# Minibinder variants against a bacterial GDP-mannose pyrophosphatase

Target, GDP-mannose pyrophosphatase: MFRVERVLARSPSTGAEHDFFCIESPSWVNVIPVTQDERIVLVRQYRHGSQSMTLEIPGGLVDPGETPADAALRELREETGFAAPRAIAVGDVNPNPALFGNRLHTFLAPGAQRVGEVMNHGTEETAVELVAIEAIPELVRSGAIDHALVLAGLYQWEILRRSGGMP

Starting binder: QRYRIDTDLRGDVLHAVIVADRPRSRAALERIHREAMVIVLLFLQQMGYRGEADPNARLDPARGEVTSVIRNVRRQ

A model of the two together, with the target as the first chain:
Amino acid sequence: MFRVERVLARSPSTGAEHDFFCIESPSWVNVIPVTQDERIVLVRQYRHGSQSMTLEIPGGLVDPGETPADAALRELREETGFAAPRAIAVGDVNPNPALFGNRLHTFLAPGAQRVGEVMNHGTEETAVELVAIEAIPELVRSGAIDHALVLAGLYQWEILRRSGGMP
Amino acid sequence: QRYRIDTDLRGDVLHAVIVADRPRSRAALERIHREAMVIVLLFLQQMGYRGEADPNARLDPARGEVTSVIRNVRRQ
Repeated sequence: MFRVERVLARSPSTGAEHDFFCIESPSWVNVIPVTQDERIVLVRQYRHGSQSMTLEIPGGLVDPGETPADAALRELREETGFAAPRAIAVGDVNPNPALFGNRLHTFLAPGAQRVGEVMNHGTEETAVELVAIEAIPELVRSGAIDHALVLAGLYQWEILRRSGGMP
Repeated sequence: QRYRIDTDLRGDVLHAVIVADRPRSRAALERIHREAMVIVLLFLQQMGYRGEADPNARLDPARGEVTSVIRNVRRQ
């Protein structure tokens, strides 16, 4: 699943040796699912780290033998009960370069529609929430959307939309 | 002087193999085991999962190796 290395590394600025942890992890994905009526499918869920409800785009790990695009569509289906005919690459980031060497890939999934029930329930309750695309700036500004990697994906999408590069 | 942790999820059990850079005493491997299990649980949570560390471990001083498991691995 993942590898952790505890390594001795030398500071490039001081020359001092320090213990560091590096993680080798499968790629992560998240997905911006857009319905025909121009709403985004979000997941409201409890996160133990923040001890709060969060509002996030769907996402998860890429499984062995799976492409990131296929993982995005699978996570969408499992977490929301929505499906889309394809996933379009939006961008990617390092999730936390202090620890991780992997990528988070963000996809746009146009034509998302409900095809069944949520399949992959965790131990915490989740809720599917549809919001208009034009509501996203206020959800970001108010802090209702507050997950850094969700914000990164939404921002990369906004850049593409402004440049005319997104179909 | 360090170690590597490799994990493999088989069903709902995460298998962890910890390999030190050299042979270690049994007491040193016990310390490595305790530290490594905290590390594995933290990163498992980071990835959206949770589980329970099995307190038992197989220690191999000559190989500098610890084998342990995290049980009941599931989405958080």

All structures and binding effects here are computed, not measured.

Step 1. L9E/R75H scores far below the starting binder, which remains the working design. Binder L9 lies against target M1, and binder R75 forms salt bridges with target E75 and E79. The variant cannot be placed reliably on the target. A charge beside methionine and the loss of arginine beside glutamates are both plausible costs.

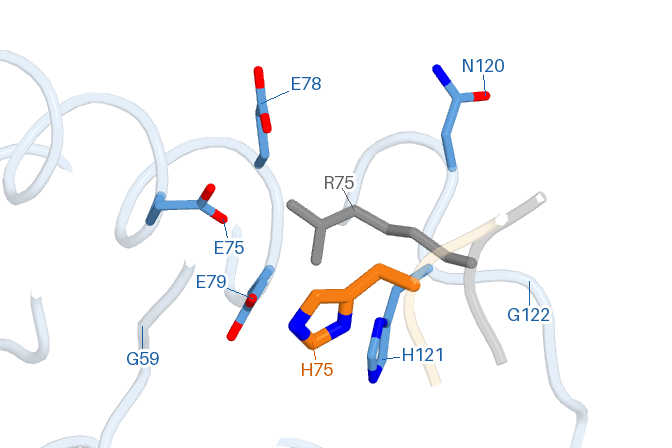
Binder R75H near target E75, E78 and E79, with the old side chain gray, the new one orange and target residues blue. In every panel, a dashed line is a polar contact in that particular model; the text counts only contacts that most of the models share.

Step 2. I39A/M47F greatly reduces predicted binding and is dropped. In the binder's first helix, I39 contacts target V4 and F21, while M47 contacts target F2 and L61. No dependable complex emerges for the variant. Alanine may leave a hydrophobic patch uncovered, and a rigid ring may fit poorly where flexible methionine sits.

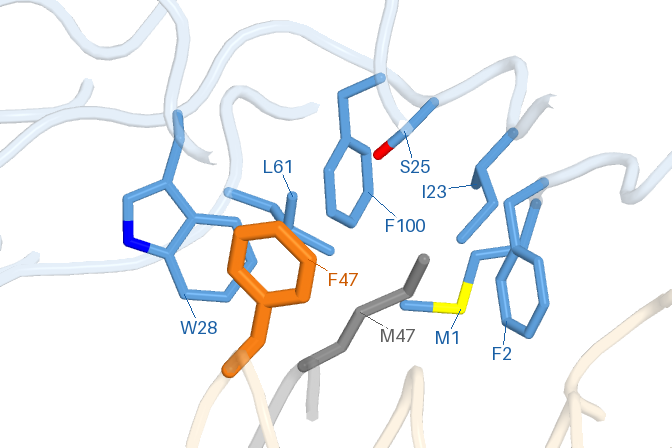
Binder M47F among target F2, W28 and L61.

Step 3. R2S/R75L is predicted to weaken binding and is not kept. Both positions are in binder loops, with R2 resting on target V7 and L8. The variant's placement is uncertain, but serine has less reach than arginine, and leucine cannot reproduce the salt bridges of binder R75. Either edit could be responsible.

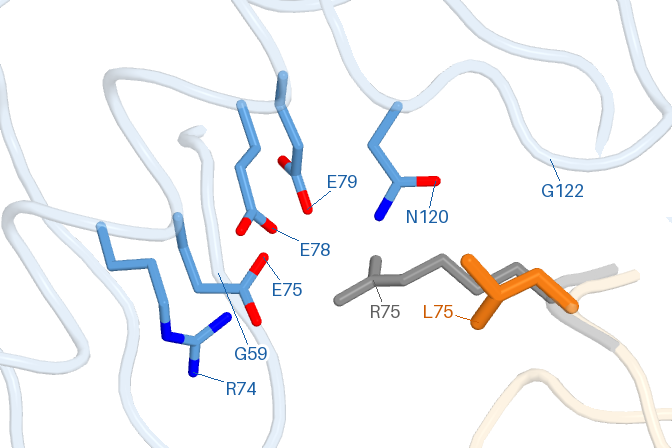
Binder R75L beside target R74, E75 and E79.

Step 4. V40S/F43V greatly increases predicted affinity and becomes the working design. On the binder helix, V40 only grazes target F2, whereas S40 settles against it. Binder V43 retains the contacts of F43 with target F2 and I23 but gives up V4. Binder L14 and L44 now reach target F2 as well. The smaller side chains seem to let that ring nestle deeper into the binder, though their separate contributions are unknown.

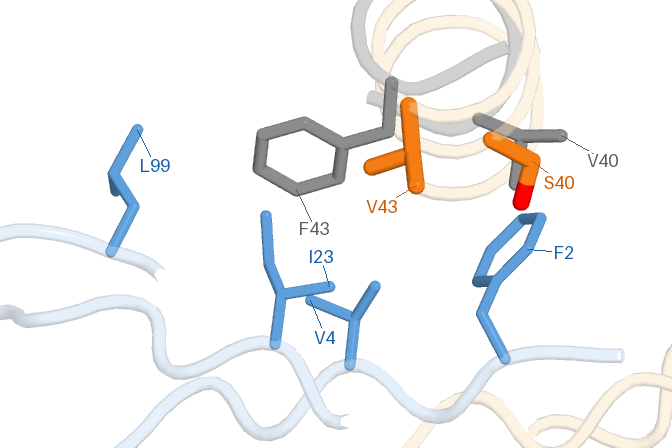
Binder V40S/F43V with target F2, V4 and I23.

Step 5. Y3L/L44E is expected to be a much weaker binder and is set aside. Y3, in the binder's first strand, lies along target R6 and shares a backbone hydrogen bond with it. Binder L44 covers target M1 and F2. With no trustworthy model of the new complex, one can only infer that glutamate is costly to bury there, or that leucine supports R6 less well than an aromatic ring.

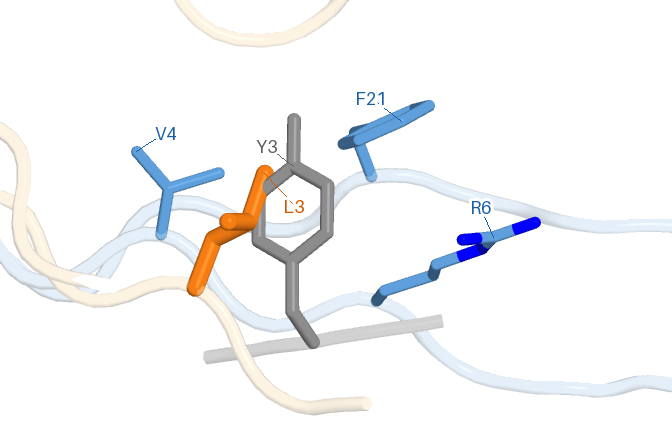
Binder Y3L near target V4, R6 and F21.

Step 6. Q1V/Y49H leaves predicted binding about unchanged, so the working design stands. Binder H49 touches target M1 and L61 as the tyrosine does. At the binder's N-terminus, V1 loses the backbone hydrogen bond from Q1 to target R6, but binder R2 gains backbone pairing with R6 and a salt bridge to target D19. These shifts may cancel.

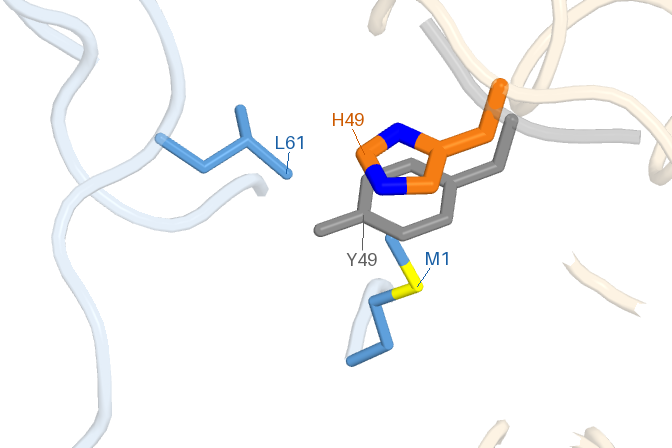
Binder Y49H beside target M1 and L61.

Step 7. I5W/M47V scores about level with the working design and is not adopted. Like I5, binder W5 pairs its backbone with target V4 and leans on that residue, suggesting room for a larger hydrophobic group. Binder V47 keeps target L61 but trades M1 and F2 for W28. Among other shifts, binder R75 gains a salt bridge to target E78, without net benefit to the variant.

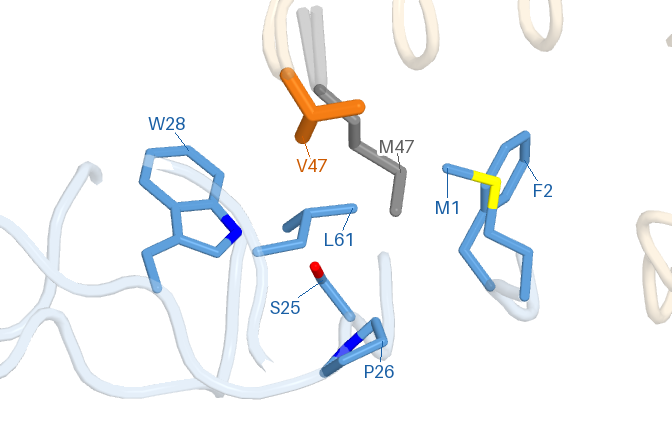
Binder M47V among target M1, F2, W28 and L61.

Step 8. With Y3R/E35F, predicted affinity decreases sharply, and the pair is dropped. Binder R3 preserves the backbone hydrogen bond to target R6 but brings a positive charge close to it. On the binder helix, F35 touches target F21 in place of the salt bridge from E35 to R6, and binder I39 loses contact with F21. Exchanging attraction for repulsion around target R6 is a likely cause.

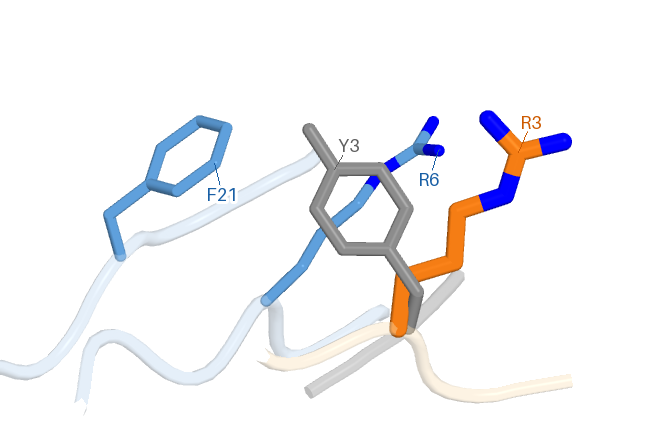
Binder Y3R with target R6 and F21.

Step 9. I5E/Y49Q scores far below the working design, which is retained. Binder I5 sits on target V4, and binder Y49 on target M1 and L61. The variant has no well-defined binding position. Both edits put polar groups where nonpolar target side chains need cover, and glutamate also favors strand structure less than isoleucine does.

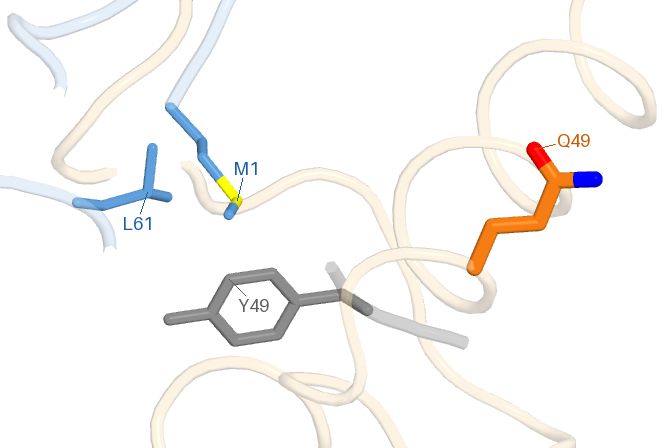
Binder Y49Q near target M1 and L61, with the variant superimposed on the earlier design's pose.

Step 10. D8G/R50Q has little effect on predicted affinity and is not carried forward. Binder position 8 only brushes target M1, as either aspartate or glycine. In a binder loop, R50 has no consistent partner, while Q50 hydrogen bonds to target T123. Binder M47 also picks up target W28. The new hydrogen bond may simply replace one to water.

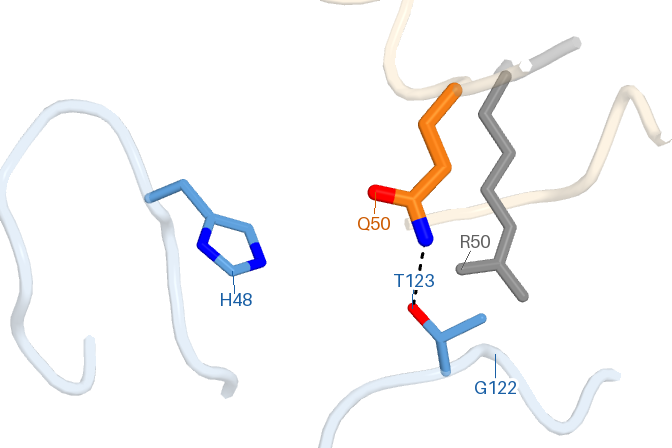
Binder R50Q near target H48, G122 and T123.

Step 11. L44I/R75M reduces predicted binding and is discarded. Binder I44 still meets target F2, but both it and binder M47 lose target M1. Binder M75 merely skims target G122, and the arginine's salt bridges to E75 and E79 are gone. Poorer coverage of M1, lost charge pairing or both could explain the decline.

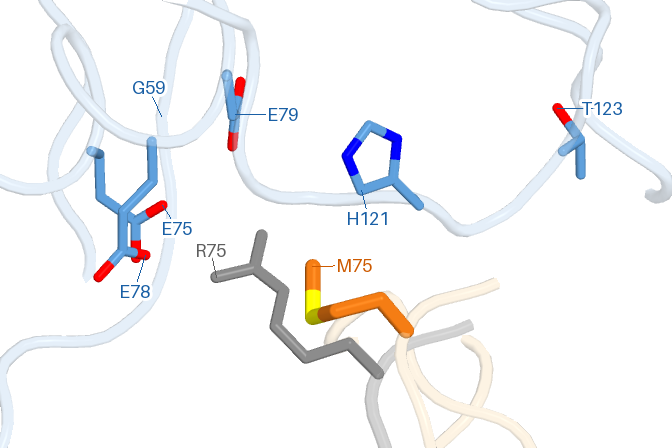
Binder R75M with target E75, E78 and E79.

Step 12. Q46M/M47L is predicted to strengthen binding and joins V40S/F43V in the working design. Binder M46 keeps the glutamine's contact with target F100 but releases W28. Binder L47 takes up target W28 and S25, retains F2 and L61, and leaves M1. The pair may fit this largely nonpolar surface better, though neither edit is tested alone. Binder R75 also gains a salt bridge to target E78, which in step 7 came without improvement.

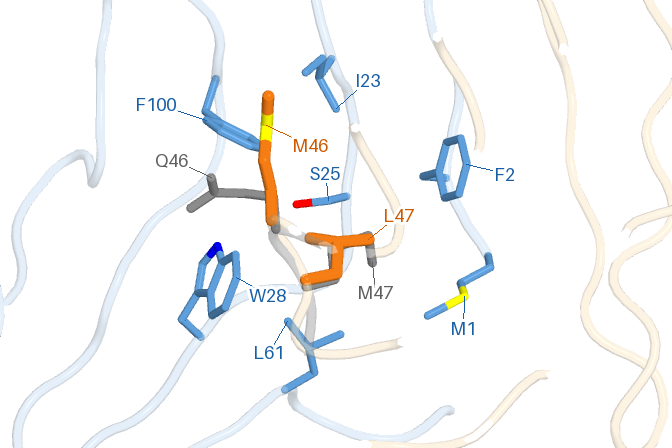
Binder Q46M/M47L among target F2, S25, W28, L61 and F100.

Step 13. Predicted binding is essentially unchanged by Q1H/P55E, and neither edit is kept. Binder H1 makes only glancing contact with target R6, losing the backbone hydrogen bond of Q1. Binder loop position 55 has no lasting target contact before or after. As in step 6, the terminal hydrogen bond appears dispensable.

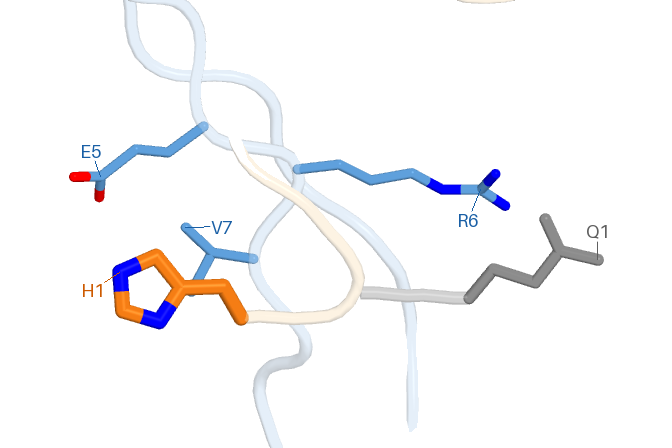
Binder Q1H near target E5, R6 and V7, with the old binder superimposed on the new pose.

Step 14. R4V/V43Y is expected to be a far weaker binder and is rejected. Binder V4 still contacts target R3 and E5, without the arginine's like charge beside R3. Binder Y43 keeps target F2 and I23, adds F100 and hydrogen bonds to S25, but binder L47 loses F2 and S25. The ring may crowd out its neighbor, consistent with step 4, although a cost from R4V cannot be excluded.

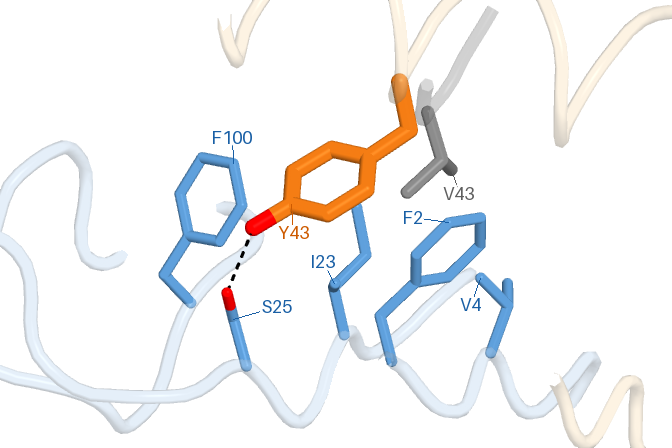
Binder V43Y among target F2, I23, S25 and F100.

Step 15. I5E/R75K greatly decreases predicted affinity, leaving the working design in place. The variant cannot be positioned with confidence. Lysine keeps the charge of binder R75 but may not match its salt bridges to target E75, E78 and E79. As in step 9, glutamate replaces the isoleucine resting on target V4, making I5E a likely but unproven cause.

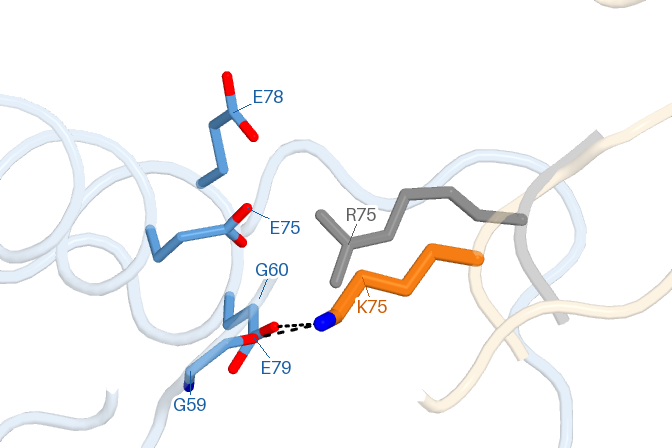
Binder R75K beside target E75, E78 and E79.

The best design overall carries V40S/F43V/Q46M/M47L. It scores far above the start, and its interface is predicted with confidence.

Final binder: QRYRIDTDLRGDVLHAVIVADRPRSRAALERIHREAMVISLLVLQMLGYRGEADPNARLDPARGEVTSVIRNVRRQ

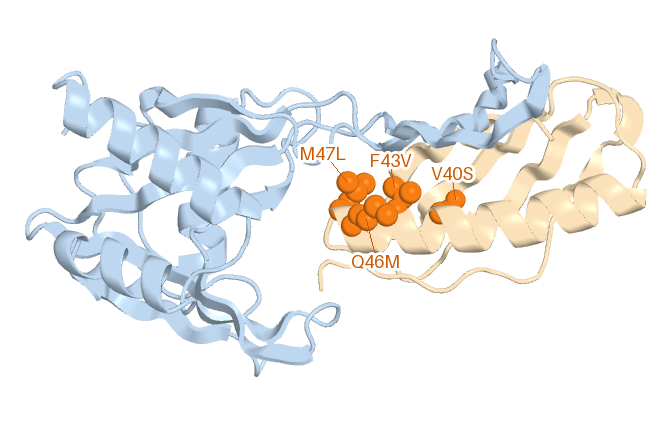
The whole final complex, with the target pale blue, the binder pale orange and side chains that differ from the start as orange spheres.

The predictions favor a binder that pairs a strand with the target's N-terminal strand and surrounds target M1 and F2 with mostly nonpolar side chains. Binder Y3, I5 and T7 supply the backbone pairing, with a hydrophobic residue preferred at position 5. Binder L9, L14 and L44 cover target M1, the last two also reaching F2, and binder I39 covers target V4 and F21.

Along the binder helix, fit appears to matter more than bulk. Small residues are favored together at positions 40 and 43, beside target F2, as is the M46 and L47 pair against target F100, W28 and L61. Complementary charges complete the modelled interface: binder D6 with target R3, binder E35 with target R6, and binder R75 with target E75, E78 and E79. Binder positions 1, 8, 50 and 55 tolerate the edits tried.

Because the edits come in pairs, each warning is an inference. The predictions argue against glutamate at binder positions 5, 9 and 44, an aromatic ring at 43, a positive charge beside target R6, and giving up the binder's arginine at 75.